The target was the putative ribosomal protein YlxQ: MNQNKYLNLIGLAFRAGKCSIGEDSILKHIRSNRAKLVLIANDVGPQTKKKLTDKCKSYNVPFAIVDDRDTLSNAIGKTHRVAIAILDAGFADKIRSLLG

The starting binder was a nanobody, numbered sequentially rather than by an antibody scheme: QVQLVESGGGLVQPGGSLRLSCVASGFTFSSSYIRYMGWFRQAPGKEREGLSRITTGGGAYTSYSDSVKGRFTISRDNAKNTVYLQMNSLKPEDTAVYYCARAETFSGLNSNYDYWGQGTQVTVSS

Predicted starting complex, target first:
């Protein structure tokens, strides 16, 4: 039941311009410490998973493995997205609390 | 290799308190990888029951089953790589083997735990 609340909040963050999608953009925001939370689909490919998680670890950016790519993509009205970076600390904190 | 070791069980009178510990090795709570540590229990002849969950990595976010909410508190100490369960107002029906477990993906309270401790016995009896 509460699983869908975090997806709604991701959608709100996206409409507010507080998300980054696309692997290169996400990696850039991780390196600049603008990414506050990275959400990774549970069906991400192993090479992409390693690249994103290694970068998050190196820059101390929290990340979580969440629902599949279709579920995650639909939260922001897109398709085929395996990761979303949250660029706002307030949204990131609220999303993390809903994942708990 | 991941290992979880529970301790702190024992015999206690109704209304008493116990604090369980779960020491983790093979991974660290200080990682930016958000994982889940949970406490479970199993009484003889009953199914295993999820009690509480806490996130690792970053801030600590918690959840509780209705059966223990208000009486049990989950916490962690990143420096000791340890999860705790403070159990207050214990009742005979809390008698069970208590297990610590880890999950790597976002899941419900009772699913997708991939590593389990051996358990610690809690007995609540007068």
């Amino acid at each position: 039941m509460n699983q869908n609340k975090y997806l709604n909040l991701i959608g709100l963050a996206f409409r507010a311009g507080k998300c980054s999608i696309g692997e290169d953009s996400i990696l850039k925001h991780i390196r600049s410490n603008r990414a506050k939370l990275v959400l990774i689909a549970n069906d991400v490919g192993p090479q992409t998973k390693k690249k994103l998680t290694d970068k998050c670890k190196s820059y101390n950016v929290p990340f979580a493995i969440v629902d599949d790519r279709d579920t995650l993509s639909n939260a922001i009205g897109k398709t085929h997205r395996v990761a979303i970076a949250i660029l706002d600390a307030g949204f990131a904190d609220k999303i993390r609390s809903l994942l708990g | 290799q991941v290992q979880l070791v529970e301790s702190g069980g024992g015999l206690v009178q109704p209304g008493g308190s116990l604090r369980l510990s779960c020491v983790a090795s093979g991974f660290t709570f200080s990682s930016s990888y958000i994982r889940y540590m949970g406490w479970f229990r199993q009484a003889p002849g009953k199914e295993r029951e999820g009690l509480s969950r806490i996130t690792t990595g970053g801030g600590a976010y918690t959840s509780y089953s209705d059966s223990v909410k208000g009486r049990f508190t989950i916490s962690r100490d990143n420096a000791k790589n340890t999860v705790y369960l403070q159990m207050n107002s214990l009742k005979p029906e809390d008698t069970a083997v208590y297990y610590c477990a880890r999950a790597e993906t976002f899941s419900g309270l009772n699913s997708n735990y991939d590593y389990w401790g051996q358990g610690t016995q809690v007995t609540v009896s007068s």

The site comprised the target strand from Phe63 to Ile65, its flanking loops, and the helix leading to the last residue, Gly100. Binder CDR1 and CDR3 formed backbone hydrogen bonds with the strand, while CDR2 met the end of the helix. All structures and outcomes were computed, and none was confirmed by experiment.

## Variant 1: I34W

I34W enlarged a CDR1 residue that lay against target Phe63, Ala64 and Arg96 and shared a backbone hydrogen bond with Phe63. Predicted binding was much weaker than for the starting design. No reliable pose emerged, perhaps because the indole could not fit between strand and helix.

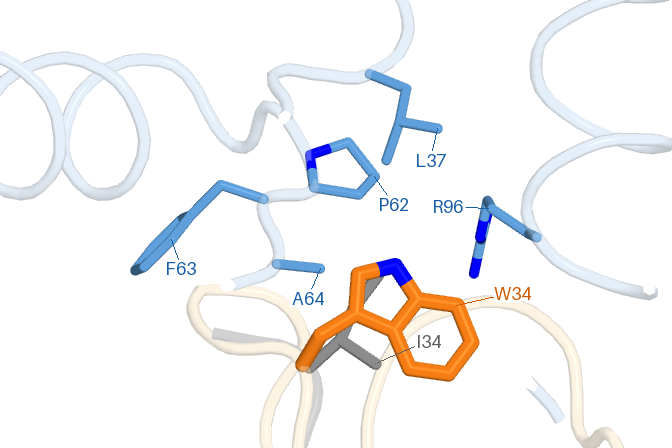
I34W laid onto the earlier pose near target Phe63, Ala64 and Arg96, with the old side chain gray, the new one orange and target residues blue. Here and below, any dashes link polar atoms that lie close in one sampled model; only those that persist from model to model count as bonds in the text.

## Variant 2: S32W and Y33I

S32W and Y33I altered neighbouring CDR1 residues. Ser32 had hydrogen-bonded to the backbone of target Val61 and Phe63, while Tyr33 rested on Phe63 and Ile65. The pair was predicted to diminish binding. The binder could not be placed with confidence, and either crowding at position 32 or loss of the ring at 33 might have been responsible.

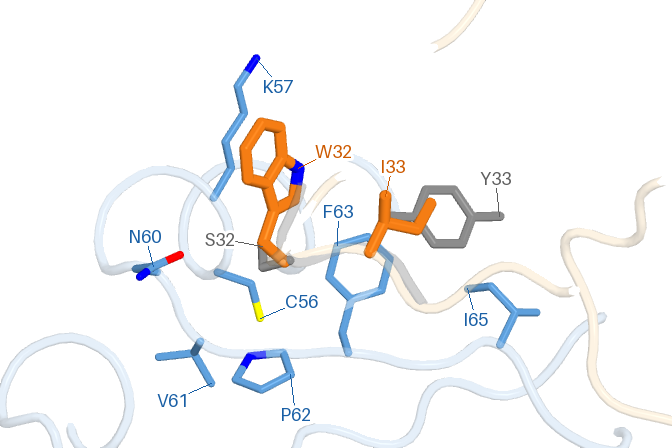
S32W and Y33I beside target Val61, Phe63 and Ile65.

## Variant 3: S32V and G58Y

S32V removed the hydroxyl that bonded to target Val61, and G58Y replaced a CDR2 glycine that only grazed target Arg96. Predicted binding was improved, and both changes entered the running best. Val32 kept the backbone bond and nestled against target Lys57 and Asn60 through Phe63, whereas Tyr58 hardly reached Arg96. Binder Arg53 also gained a hydrogen bond to the backbone of target Leu99. The broader packing of valine offered a plausible explanation, although neither change was tested alone.

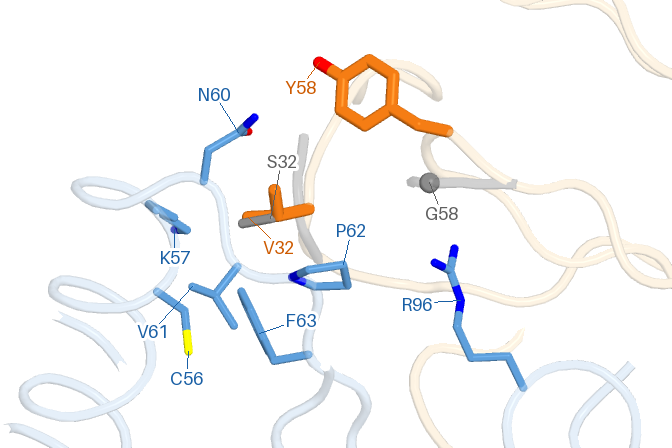
S32V and G58Y with target Lys57, Val61, Phe63 and Arg96.

## Variant 4: V32L

V32L lengthened the side chain seated against target Lys57 and Asn60 through Phe63. Predicted binding was sharply reduced. Leucine touched the same residues, but binder Arg53 and Ser63 lost hydrogen bonds to target Leu99 and Gly100, respectively, and binder Phe106 left target Val66. The extra length may have displaced the binder as a whole.

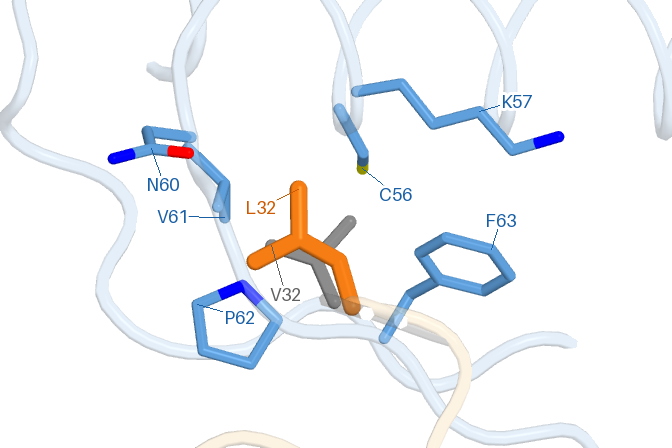
V32L among target Lys57, Asn60 and Phe63.

## Variant 5: Y61D

In CDR2, Y61D put an acid in place of a ring lying on target Arg96 and Ser97. This was predicted to diminish binding greatly. Aspartate scarcely reached either residue, and the same two hydrogen bonds to target Leu99 and Gly100 disappeared. A negative charge near arginine apparently could not substitute for a broad aromatic surface.

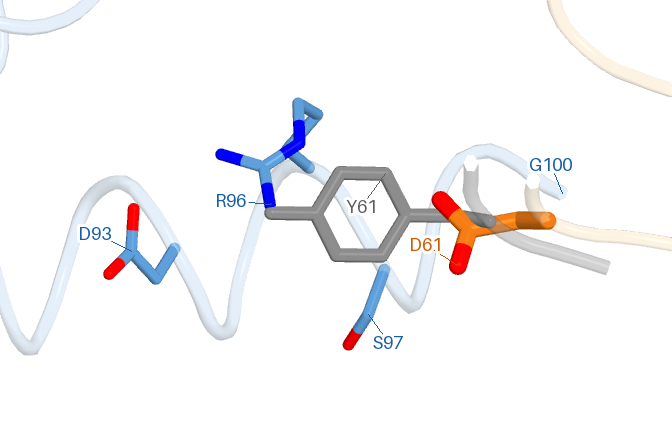
Y61D beside target Arg96 and Ser97.

## Variant 6: I34V

I34V trimmed one carbon from the residue contacting target Phe63, Ala64 and Arg96. Predicted binding was weaker than for the running best. Valine held the strand but no longer touched Arg96, suggesting that isoleucine's length was needed to bridge to the helix.

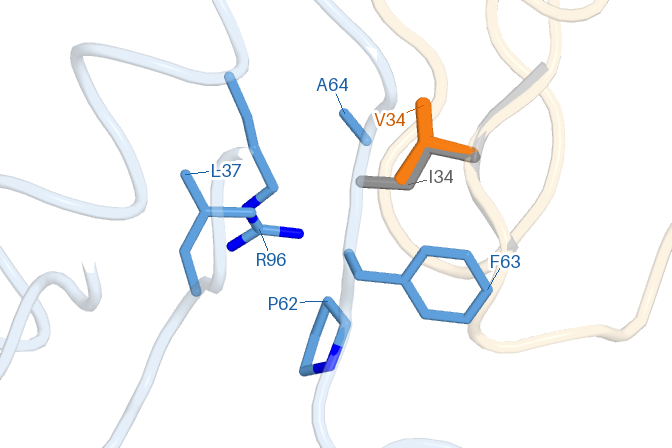
I34V with target Phe63, Ala64 and Arg96.

## Variant 7: Y36F

Y36F removed the hydroxyl from a CDR1 tyrosine that had initially hydrogen-bonded to target Leu99 but, in the running best, simply leaned on it. The change was predicted to boost binding and was carried forward. Phe36 retained that contact, probably without the cost of burying an unpaired polar group. The bond from binder Arg53 to Leu99 was lost here too, so it appeared dispensable.

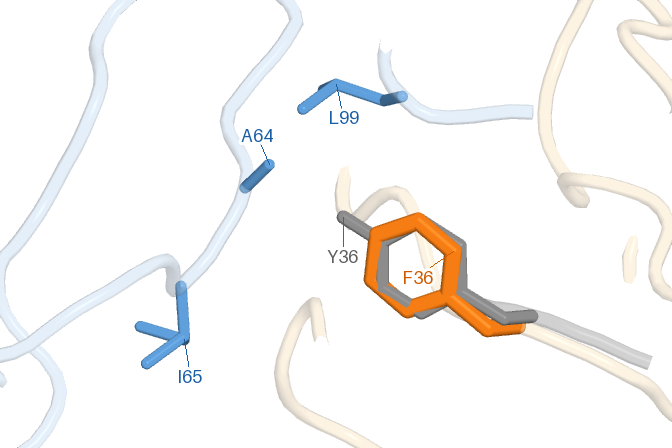
Y36F near target Ala64, Ile65 and Leu99.

## Variant 8: I34L

I34L moved the branch point of the side chain lodged among target Phe63, Ala64 and Arg96. Predicted binding was reduced. Leucine kept those partners and added target Pro62, and binder Tyr58 gained a hydrogen bond to Arg96, but binder Phe106 lost target Val66. Side-chain shape seemed to matter more than the added contacts.

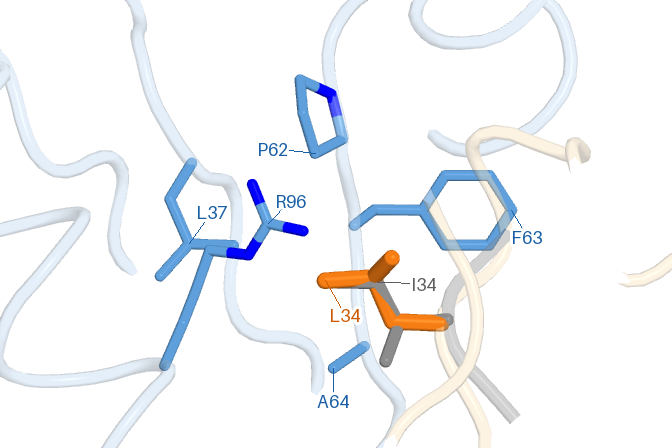
I34L among target Pro62, Phe63, Ala64 and Arg96.

## Variant 9: V32I and R53T

V32I enlarged the valine beside target Lys57 and Asn60 through Phe63, while R53T shortened the CDR2 arginine bonded to the backbone of target Gly100. Together they left predicted binding far weaker. Ile32 exchanged target Pro62 for Cys56, and Thr53 only brushed Gly100. The missing hydrogen bond was a likely cause, though this variant could not separate the two changes.

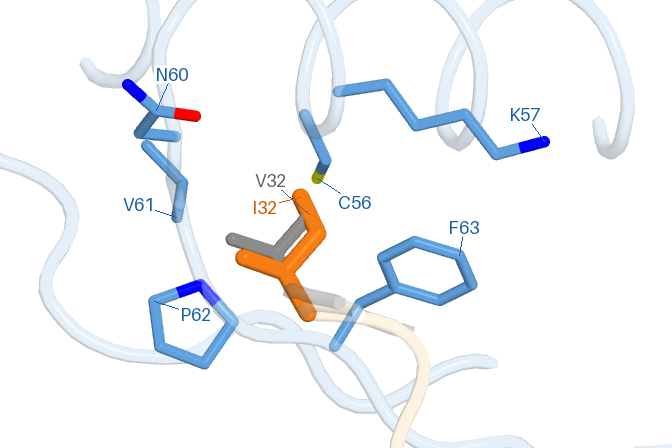
V32I beside target Cys56, Lys57 and Phe63.

## Variant 10: F106Y

F106Y added a hydroxyl to the CDR3 residue that contacted target Gln3, Tyr6, Val66 and Leu99 and paired its backbone with Ile65. Predicted binding was essentially unchanged, and the running best kept phenylalanine. Tyrosine made the same contacts, suggesting that the shared ring did the work.

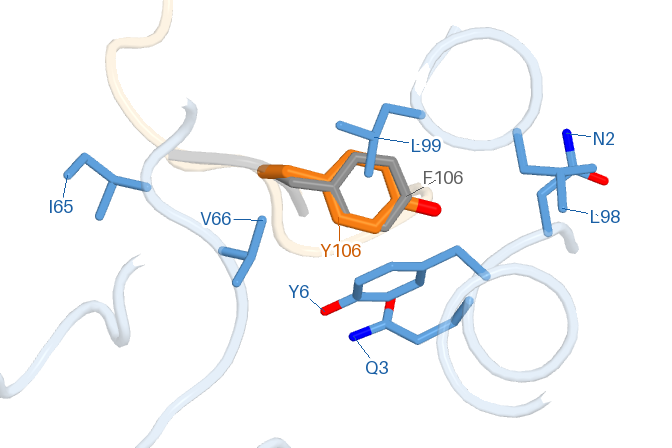
F106Y among target Gln3, Tyr6, Val66 and Leu99.

## Variant 11: R53G

R53G deleted the side chain that hydrogen-bonded to target Gly100. A large reduction in predicted binding followed. Gly53 had no lasting contact, binder Ile34 lost target Ala64, and binder Phe106 lost target Gln3 and Val66. Arginine may therefore have steadied the wider interface.

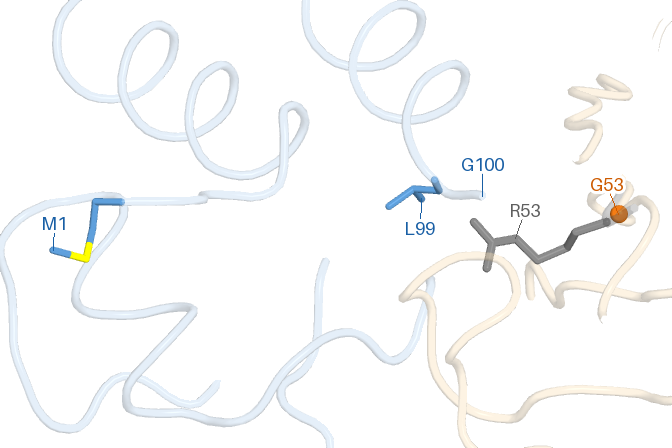
R53G near target Leu99 and Gly100.

## Variant 12: G57T

G57T changed a CDR2 glycine that had no consistent contact with the target. Predicted binding was stronger, making this variant the running best. Threonine also stayed clear of the target, but neighbouring Tyr58 now settled on target Pro62 and Arg96, while binder Val32 released Pro62. The benefit was probably indirect, with a less flexible residue positioning the loop.

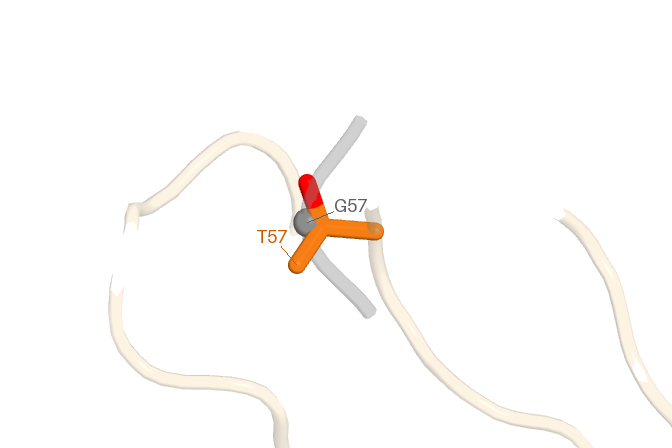
G57T, with no target residue close enough to be drawn.

## Variant 13: F106I

F106I replaced the ring spanning target Gln3, Tyr6, Val66 and Leu99. It was predicted to diminish binding. Isoleucine retained only Leu99 and the backbone bond to target Ile65. A new salt bridge between binder Glu104 and target Lys49 apparently did not make up for the lost aromatic packing.

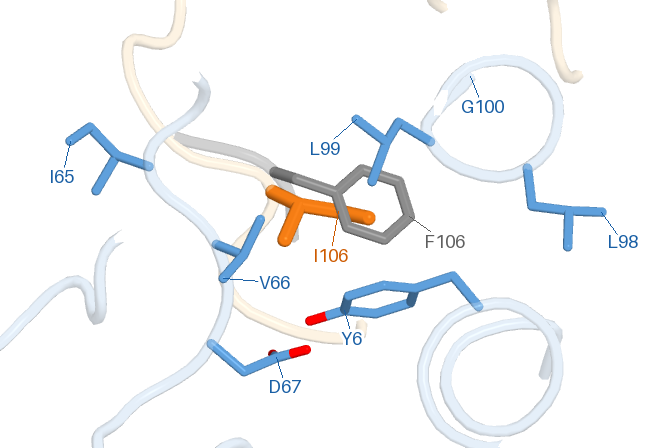
F106I with target Tyr6, Ile65, Val66 and Leu99.

## Variant 14: R53T

R53T, now made alone, again replaced the arginine bonded to target Gly100. Predicted binding was greatly reduced. Threonine made only marginal contact, binder Ser63 lost its own bond to Gly100, and binder Thr55 parted from target Leu99. As with glycine, the loss of arginine's reach, and possibly its charge, seemed to loosen the hold on the chain end.

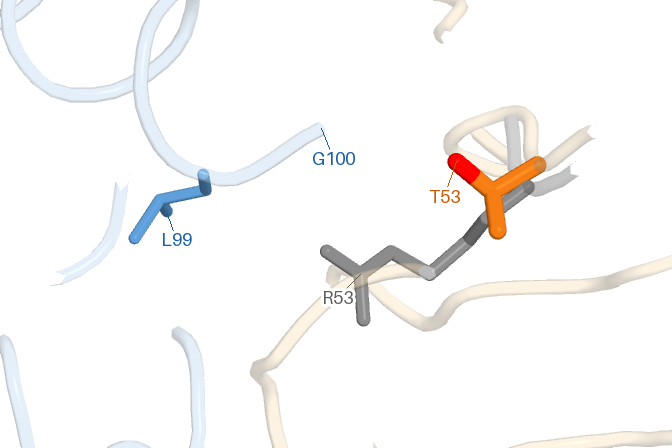
R53T beside target Leu99 and Gly100.

## Variant 15: V32F

V32F introduced a ring where valine met target Lys57, Asn60, Val61 and Phe63. Predicted binding was much weaker. Phe32 kept the backbone bond and reached Pro62 but stopped packing against Lys57 and Phe63. Although new hydrogen bonds appeared elsewhere, binder Thr55 and Tyr58 lost their packing, consistent with bulk forcing a poorer fit.

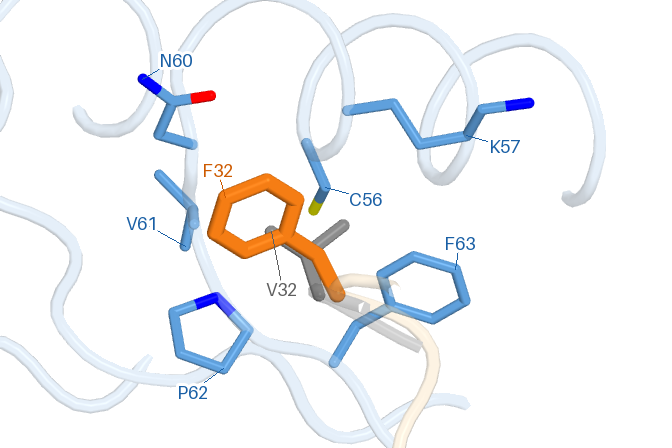
V32F among target Lys57, Asn60, Pro62 and Phe63.

## Variant 16: V32W

V32W placed a still larger ring at the valine's seat by target Lys57 and Phe63. The change was predicted to diminish binding severely. No dependable pose was found, in keeping with limited room at this position.

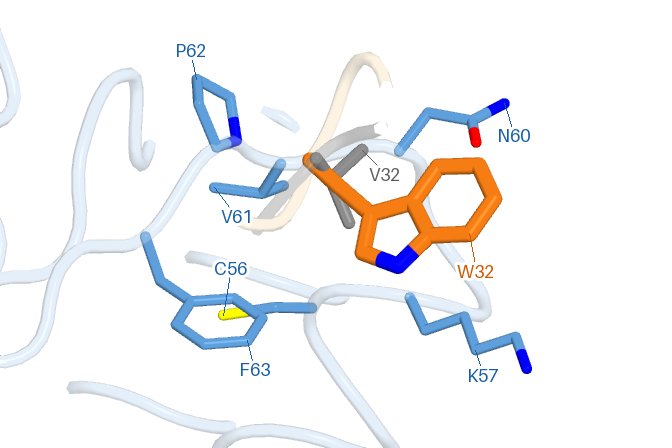
V32W near target Lys57, Val61 and Phe63.

## Variant 17: Y58Q

Y58Q exchanged the ring resting on target Pro62 and Arg96 for a flexible amide. Predicted binding was far weaker. Gln58 made a backbone hydrogen bond with Arg96, and binder Thr57 and Ser107 bonded to target Arg96 and Asp67, respectively. These polar gains probably could not repay the packing lost here and at binder Thr55 and Phe106.

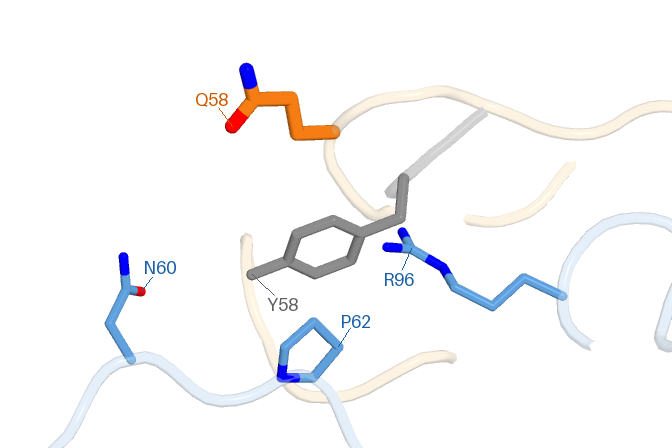
Y58Q with target Asn60, Pro62 and Arg96.

## Variant 18: T105L

T105L enlarged a CDR3 threonine that lay against target Ile65. Predicted binding was strongly reduced. Leucine kept Ile65 and also reached target Asn42, so the contacts did not explain the result.

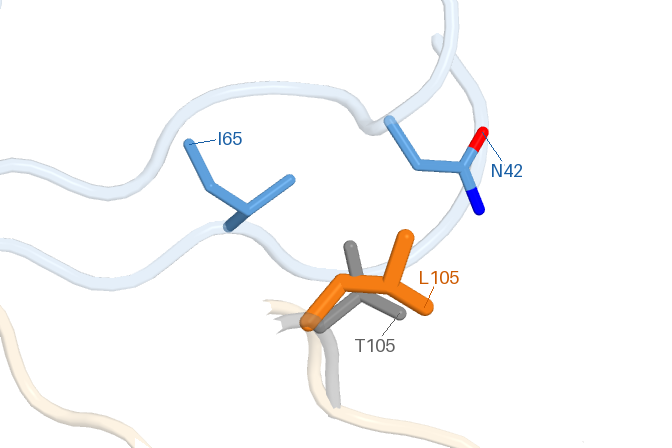
T105L beside target Asn42 and Ile65.

## The final design and the preferences of the site

Variant 12, carrying S32V, Y36F, G57T and G58Y, was the best overall, with predicted binding much stronger than at the start. Its sequence was: QVQLVESGGGLVQPGGSLRLSCVASGFTFSSVYIRFMGWFRQAPGKEREGLSRITTTYGAYTSYSDSVKGRFTISRDNAKNTVYLQMNSLKPEDTAVYYCARAETFSGLNSNYDYWGQGTQVTVSS

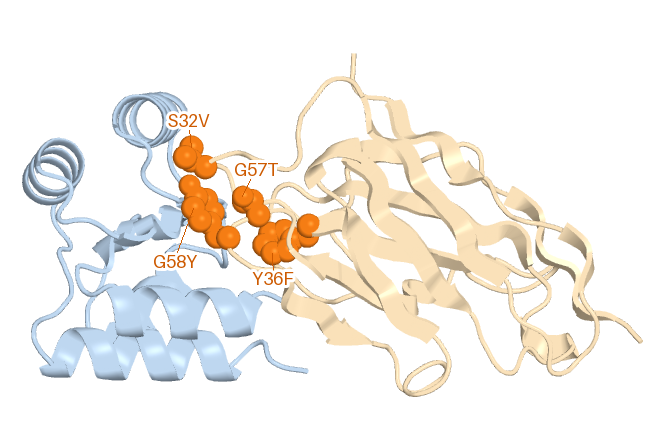
The final complex, with the target pale blue, the binder pale orange and side chains that differ from the start as orange spheres.

The predictions favored a binder that paired its backbone with target Phe63 and Ile65, through positions 32, 34 and 106, and surrounded those bonds with closely fitted side chains. In CDR1 this meant a compact valine at 32, isoleucine at 34 to span strand and helix, and phenylalanine at 36 against target Leu99. Binder Tyr33 covered the strand but was never varied alone. In CDR2 the predictions favored Arg53 for reaching target Gly100, tyrosines at 58 and 61 against target Arg96, and Thr57 as probable loop support. In CDR3 they favored threonine at 105 and either phenylalanine or tyrosine at 106.

They disfavored leucine or aromatic rings at 32, resizing or rebranching Ile34, shortening Arg53, leucine at 105, and removing the rings at 58, 61 or 106. New hydrogen bonds or a salt bridge did not rescue predicted binding when aromatic packing was lost.